Q: An arginine near the end of the target's chain meets four side chains from one binder helix. The target is a HEAT repeat domain-containing protein: MSLVELIAQADARGLAASGLACSDRCVPLVYEDDDLLRPLWAHLADGSDWSESLEKARAALTTVDPGEDEAALLVRRMLEEAPAERSGEALREWADACSLAALQVHRLLDPATEDTAPAADAAEDRDGGTEETSSPLVAAELRRQTVVLELVAEHGANGLRRALDVSIEGRRVLQAVVSRRARSQG
The starting design is a 67-residue minibinder: MTLRELVLQEAQKEYDKEKDIVAKDNILVFMSLIKHSDSEEDILETLKEFLSFVKFKKAVDEWYKNQ

A model of the two together, with the target as the first chain:
């Protein structure tokens, strides 16, 4: 099943988990605290309201200037657009937007494709694409998004711990990409 | 054999043995970063960041003993 189909079929928990995981993996671009979004995972796990913790995370981000970096701006938008209520069409739209934004972030940071194509190519990657053009970094992100959605679809709330673990791994990978890029630009 | 060649060779061995698809993807990302590294220093820093994903530090230590 393609990533587009998985998002289309996901329930509210799966959509929230996917959007949160996409955002959390990309946080290193905009914030240094590893725990910025951790309270949101706790609320997702026990079903409690996350609106207060979401506002706290947004407030913390306003203390950091994103500048004009396209990847950093994409990450900020994911968090700014997160819905206070985890239901309805707004949640599905947010999860879909986060999926595209996270893929574009990984494309922008990919050392193998510095002249990365526009957002339309990110959408094609989700549809399975026409050719094998995905870099290892983008392919890994596609896999992580797929695994998170599958874990929640199959196990419900019991899949959230492993979804978090996969997202922690993905964040560490992206941190290493960012660190290497900073060293080469130094 | 350069450090880059050694690290890529060891990463390929781990990739070939790995059965978990997410872990395989992480090894491929690591290899891509090593291919695009600018120096041995850059390679070593990348390896340090990936030690939780790749398990061949001993081979790197042995390579340095033979330089």
């Amino acid at each position: 099943m393609s990533l587009v189909e998985l998002i289309a079929q996901a329930d509210a928990r799966g959509l929230a988990a996917s959007g949160l995981a996409c955002s959390d993996r990309c946080v290193p671009l905009v914030y240094e605290d590893d725990d910025l979004l951790r309270p949101l995972w706790a609320h997702l796990a026990d079903g409690s309201d996350w609106s207060e913790s979401l506002e706290k995370a947004r407030a913390a981000l306003t203390t950091v200037d994103p500048g004009e970096d396209e990847a950093a701006l994409l990450v900020r938008r994911m968090l700014e657009e997160a819905p206070a209520e985890r239901s309805g069409e707004a949640l599905r739209e947010w999860a879909d937007a986060c999926s595209l934004a996270a893929l574009q972030v990984h494309r922008l940071l990919d050392p193998a494709t510095e002249d990365t194509a526009p957002a339309a190519d990110a959408a094609e990657d989700r549809d399975g694409g026409t050719e094998e053009t995905s870099s290892p970094l983008v392919a890994a992100e596609l896999r992580r998004q797929t695994v998170v959605l599958e874990l929640v679809a199959e196990h419900g709330a019991n899949g959230l711990r492993r979804a978090l673990d996969v997202s922690i791994e993905g964040r560490r990978v992206l941190q290493a990409v960012v660190s290497r890029r900073a060293r080469s630009q130094g | 054999m350069t450090l880059r060649e050694l690290v890529l060779q060891e990463a390929q061995k781990e990739y070939d043995k790995e059965k978990d698809i997410v872990a395989k993807d992480n090894i491929l990302v690591f290899m891509s970063l090593i291919k695009h590294s600018d120096s041995e220093e850059d390679i070593l820093e990348t390896l340090k960041e990936f030690l939780s994903f790749v398990k061949f530090k001993k081979a790197v230590d042995e390579w340095y003993k033979n330089q």
How do they fit together?

A: Binder helices 2 and 3 lie against an arginine-rich, mostly helical surface that includes that residue, Arg183. All structures and outcomes here are computed predictions, not measurements. Each variant is compared with the reference, the best design so far. Substituted residues are always the binder's, and the partners they touch are the target's.

Q: In helix 2, Ser32 rests on Pro136; in helix 3, Asp42 forms a salt bridge with Arg183. Which way does S32A/D42E shift predicted affinity?

A: Downward. Glu42 keeps the bridge and reaches Arg180, but Ala32 only grazes the target, and the binder's Thr46 loses its hydrogen bond to Arg183. Either substitution could be responsible.

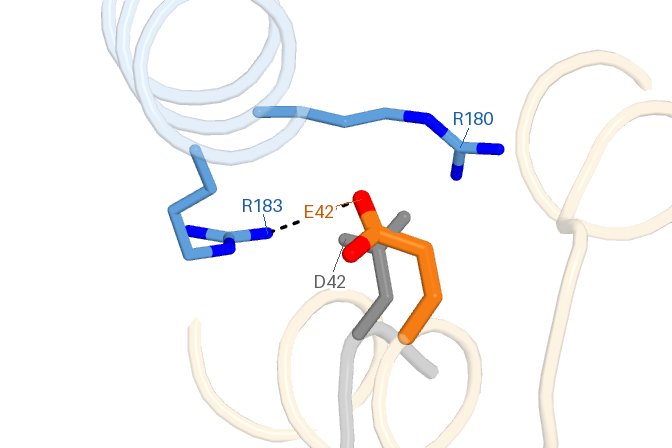
D42E beside target Arg180 and Arg183, with the old side chain gray, the new one orange and target residues blue. Dashes in these pictures mark polar contacts in a single prediction; some don't hold up in repeat predictions, and the text doesn't count them.

Q: In helix 2, Asn26 hydrogen-bonds to Arg144, while His36 contacts Pro111 and Ala112 and bonds to Arg180 through its backbone. Is binding lost with N26Y/H36Q?

A: Yes, predicted binding declines sharply. Tyr26 lies against Glu169 and Val173, and Gln36 retains only Pro111. Losing both hydrogen bonds may outweigh the new packing.

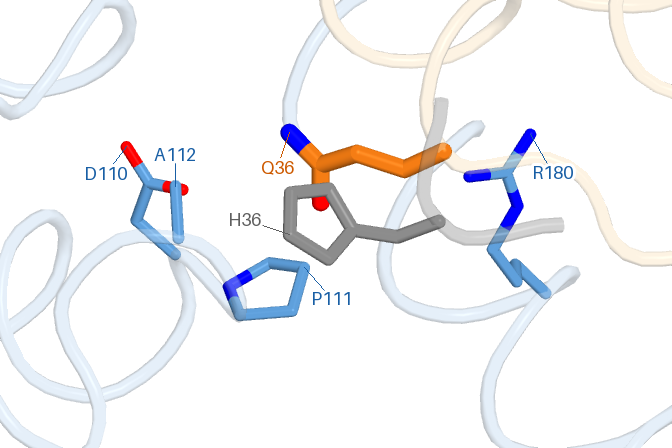
H36Q with target Pro111, Ala112 and Arg180.

Q: Does D42S alone, giving up the salt bridge to Arg183, damage the interface?

A: No, it likely benefits binding and becomes the reference. Ser42 sits against Arg183 and hydrogen-bonds to it through both backbone and side chain. A close polar fit seems to matter more here than charge.

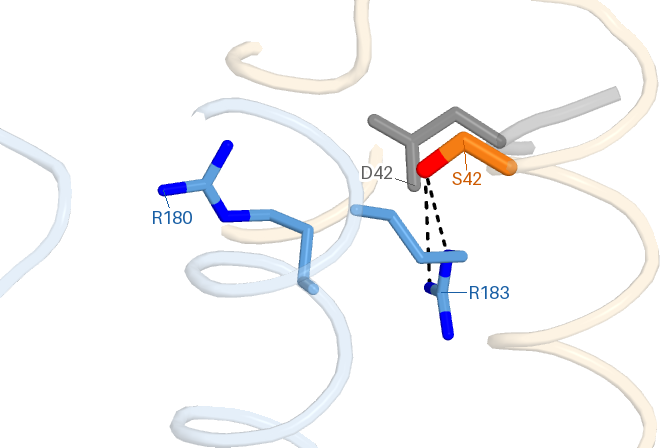
D42S with target Arg180 and Arg183.

Q: Val29 in helix 2 touches Pro136, Leu137 and Val173, and Ser42 holds Arg183. Where does V29I/S42Q take affinity?

A: It likely drops. Ile29 trades Val173 for Ala140, Gln42 bonds to Ser184 instead of Arg183, and the binder's Leu33 leaves Ala176 and Val177. The larger side chains may unsettle the fit.

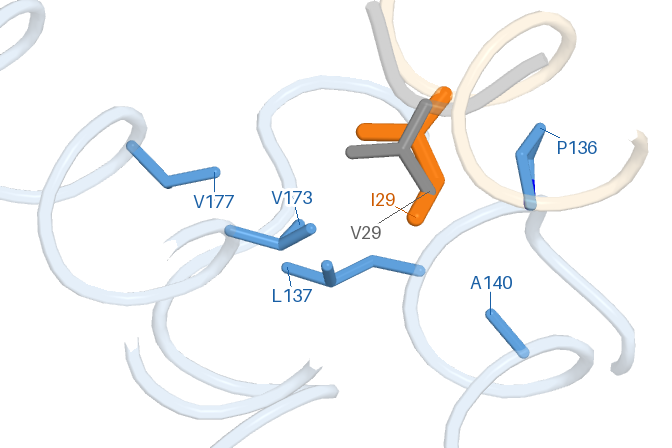
V29I among target Pro136, Leu137, Ala140 and Val173.

Q: Val22 in helix 2 contacts Val147. Glu49 in helix 3 touches Ala176, hydrogen-bonds to Ser179 and pairs with Arg183. Does V22A/E49Y cost binding?

A: Yes, heavily, in the prediction. Ala22 merely brushes Arg143. Tyr49 lies along Gln175, Ala176 and Ser179 without either polar link, and the binder's Ser42 loses its bonds to Arg183. Lost packing and lost polar pairing could both contribute.

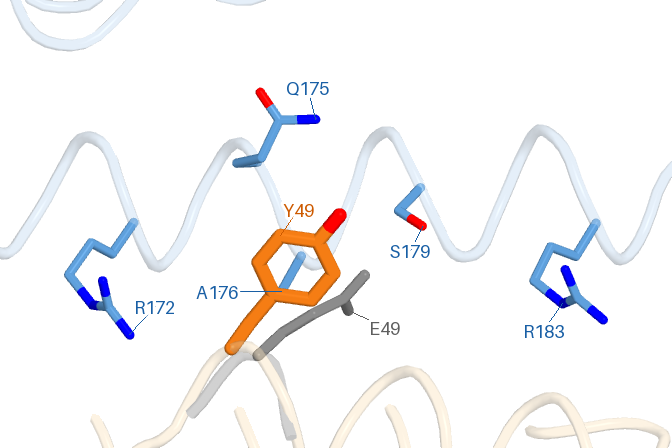
E49Y with target Gln175, Ala176, Ser179 and Arg183.

Q: Would E49D, shortening that same glutamate, harm the interface?

A: Yes, binding likely suffers. Asp49 keeps Ala176 and the salt bridge but misses Ser179, and the binder's Ser42 loses its backbone bond. Glutamate's extra carbon probably lets it reach both polar partners.

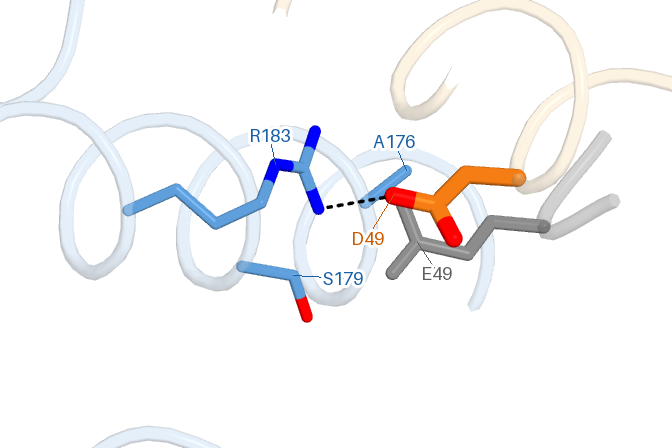
E49D with target Ala176, Ser179 and Arg183.

Q: In helix 2, Ile21 touches Arg143, and Leu33 covers Ala176, Val177 and Arg180. In which direction does I21M/L33V move affinity?

A: Steeply downward, by prediction. Met21 keeps its contact, but Val33 reaches only Arg180, and the binder's His36 and Ser42 lose their hydrogen bonds. Valine looks too short for this nonpolar patch, though it is not tested alone.

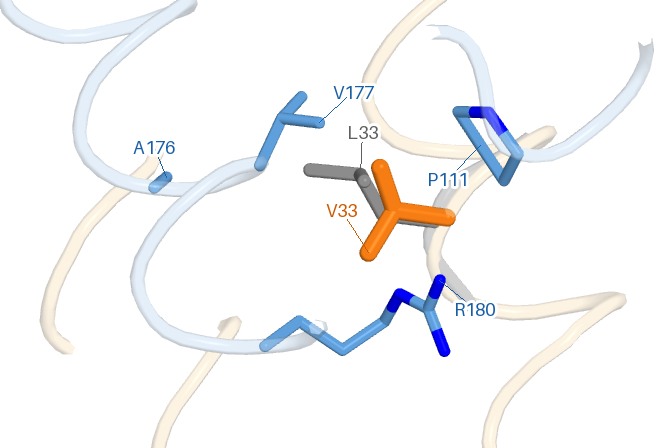
L33V with target Ala176, Val177 and Arg180.

Q: Val7 in helix 1 has no lasting target contact, and Val22 touches Val147. Is binding lost with V7I/V22L?

A: No, a gain is predicted, and both enter the reference. Ile7 stays off the target, while Leu22 spans Arg143, Arg144, Val147 and Val166. That wider packing is a plausible cause, although the binder's Asn26 loses its bond to Arg144 and Ile7 could act indirectly.

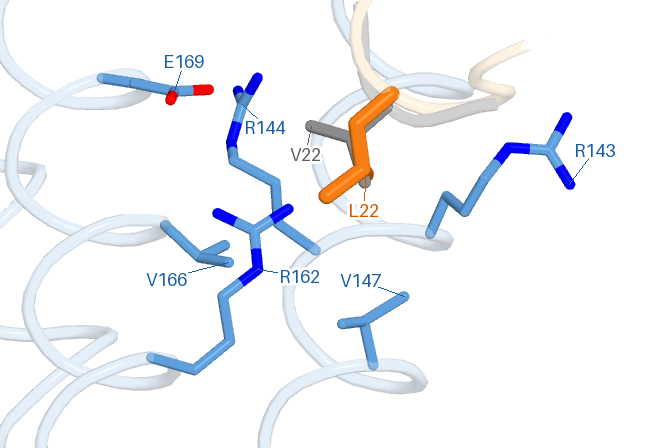
V22L among target Arg143, Arg144, Val147 and Val166.

Q: Val29 still meets Pro136, Leu137 and Val173, and Ser42 still bonds to Arg183. Does V29I/S42E hurt the interface?

A: Yes, binding is expected to weaken. Ile29 keeps the same partners, and Glu42 forms salt bridges with Arg180 and Arg183. However, the binder's Thr46 and Glu49 lose hydrogen bonds, so the added charge pairing may come at its neighbours' expense.

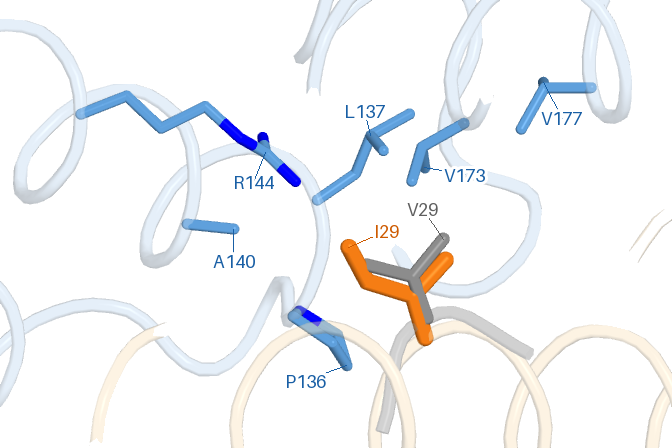
V29I with target Pro136, Leu137 and Val173.

Q: His36 lies against the Pro111 and Ala112 loop and bonds to Arg180, while Ser42 engages Arg183. Which way does H36I/S42W push affinity?

A: It likely falls a long way. Ile36 touches only Pro111. Trp42 covers both arginines and makes a backbone bond to Arg180, but the binder's Glu45 and Thr46 let go of Arg183, suggesting crowding.

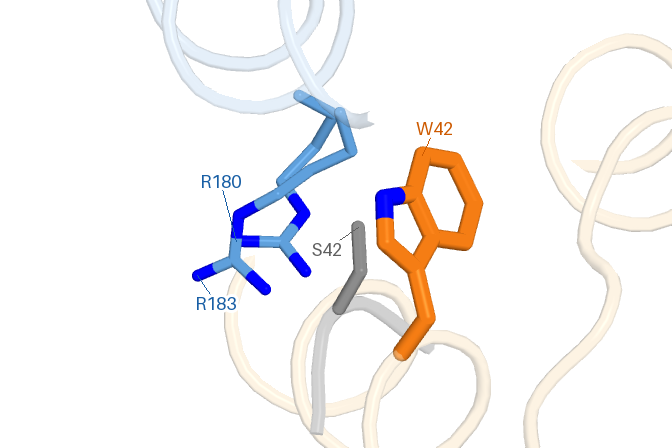
S42W with target Arg180 and Arg183.

Q: Leu47 and Ala59 in helix 3 have no steady contact with the target. Does binding decline with L47Y/A59G?

A: No, it is predicted to improve, and both are carried forward. Neither new residue holds a target contact. Elsewhere, the binder's Asn26 regains Arg144 and its Phe30 meets Val173, while its Phe50 leaves Val173 and Ala176. The helices may settle differently, but the contacts offer no clear explanation.

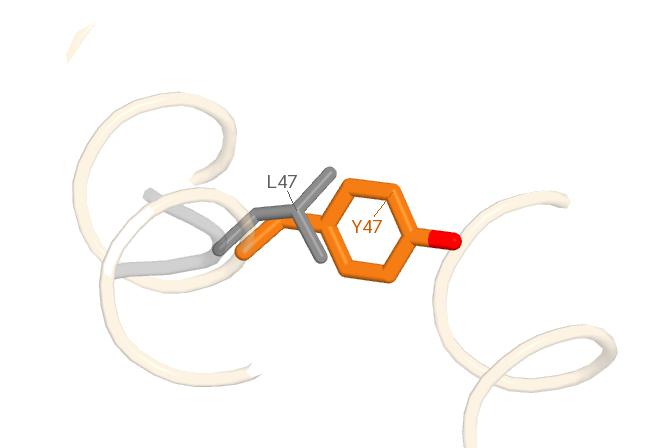
L47Y, with no target residue near enough to draw.

Q: Ser42 bonds to Arg183, and Phe53 in helix 3 lies on Glu169, Arg172 and Val173. Is S42N/F53P damaging?

A: Yes, binding likely suffers badly. Asn42 finds hydrogen bonds to Arg180, Arg183 and Ser184, but Pro53 loses the target, and the binder's Phe56 leaves Ile168 and Glu169. Proline removes the aromatic ring and probably distorts the helix.

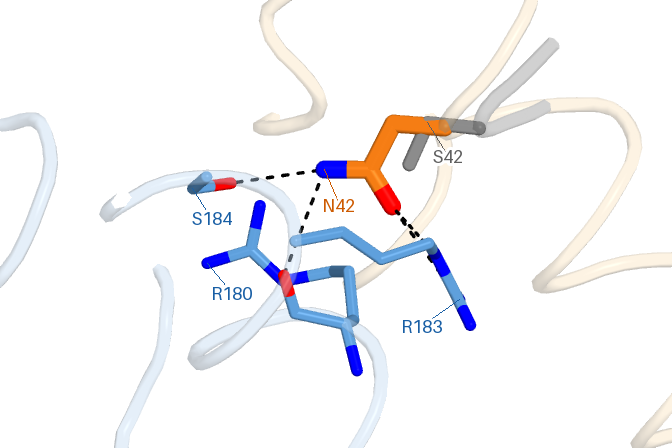
S42N with target Arg180, Arg183 and Ser184.

Q: Phe56 in helix 3 contacts Ile168, Glu169 and Arg172. How does F56W shift affinity?

A: In neither direction; it is likely about the same, and the reference stays. Trp56 meets the same three residues, so the larger ring seems to fit without adding much.

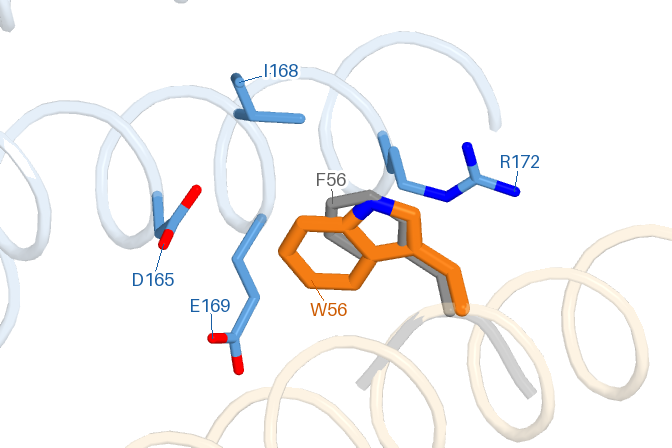
F56W with target Ile168, Glu169 and Arg172.

Q: Leu33 now touches Pro111, Ala176, Val177 and Arg180, and Ser42 keeps its two bonds to Arg183. Is binding lost with L33A/S42A?

A: Yes, a large decline is predicted. Ala33 makes no lasting contact, and Ala42 only skims Arg180 and Ser184. Nonpolar packing and a bonding hydroxyl vanish together, so their shares cannot be separated.

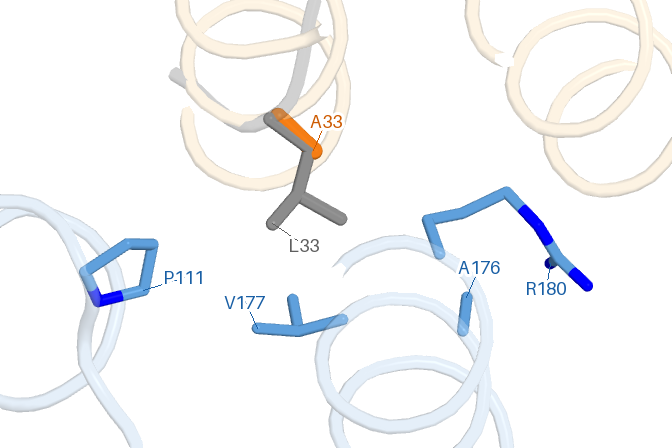
L33A with target Pro111, Ala176, Val177 and Arg180.

Q: Leu28 in helix 2 grazes Pro136, and His36 contacts Pro111, Ala112 and Arg180. Does L28R/H36F damage the interface?

A: No, binding likely holds about level, leaving the reference unchanged. Arg28 settles on Pro136, and Phe36 keeps all of histidine's contacts, including the backbone bond. Glutamine and isoleucine do not, which suggests a flat ring suits this spot.

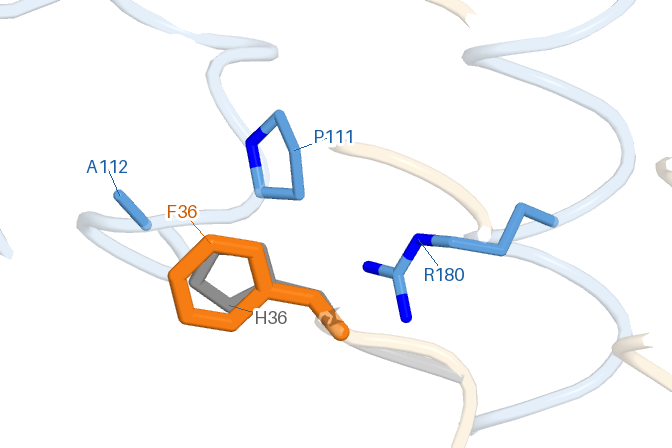
H36F with target Pro111, Ala112 and Arg180.

Q: Ser42 bonds to Arg183, and Lys57 in helix 3 rests against Glu169. Where does S42R/K57E send affinity?

A: Far lower, by prediction. Arg42 bonds to the backbone of Arg183 but places a positive charge against it, while Glu57 brings a negative one close to Glu169. Repulsion at either site could explain the drop.

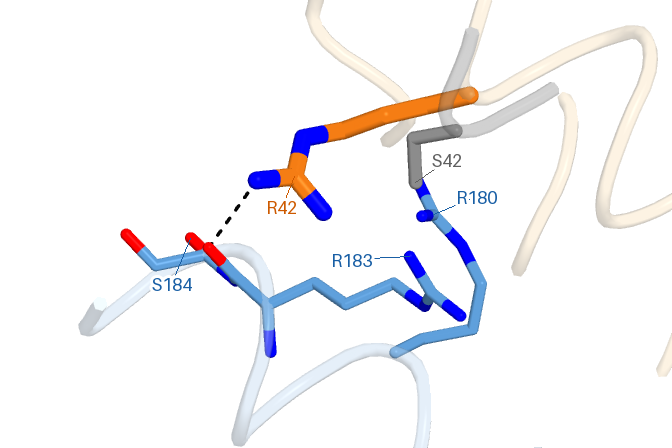
S42R with target Arg180, Arg183 and Ser184.

Q: Asp25 in helix 2 touches Ala140 and forms a salt bridge with Arg143; Phe56 covers Ile168, Glu169 and Arg172. Is binding lost with D25I/F56V?

A: No, it is predicted to be roughly preserved, and neither is adopted. Ile25 meets Pro136, Ala139 and Ala140, while Val56 loses the target. Either the old contacts matter little, or the new packing offsets their loss.

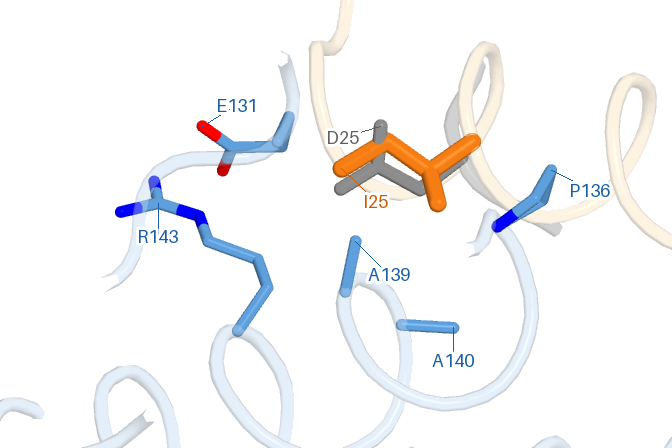
D25I with target Pro136, Ala139, Ala140 and Arg143.

Q: Which design is best overall?

A: The one carrying V7I/V22L/D42S/L47Y/A59G, with a confidently modelled interface and predicted binding far better than the start: MTLRELILQEAQKEYDKEKDILAKDNILVFMSLIKHSDSEESILETYKEFLSFVKFKKGVDEWYKNQ

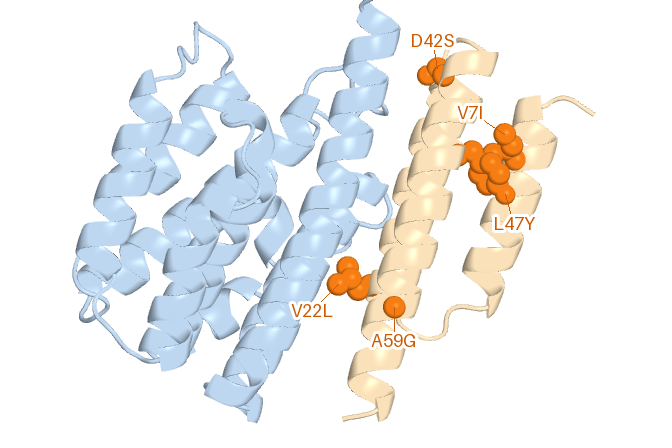
The final complex, with the target pale blue, the binder pale orange and side chains that differ from the start as orange spheres.

Q: What does this target want from a binder?

A: The predictions favor a close polar fit around the target's Arg183: a small serine at binder position 42, supported by Thr46, and a glutamate at 49 long enough to reach the target's Ser179 too. These preferences have the firmest support, since D42S and E49D are single substitutions.

Paired substitutions suggest the rest. The binder's nonpolar contacts seem best served by leucine at 22 and 33, valine at 29, a flat ring at 36 and phenylalanine at 53. Positions 25, 28 and 56 appear more tolerant, and positions away from the target may help indirectly.

The predictions argue against long or bulky side chains at 42, shrinking 22 or 33, proline within helix 3, and like charges facing the target's Arg183 or Glu169. Even on this arginine-rich surface, extra salt bridges do not guarantee better predicted binding.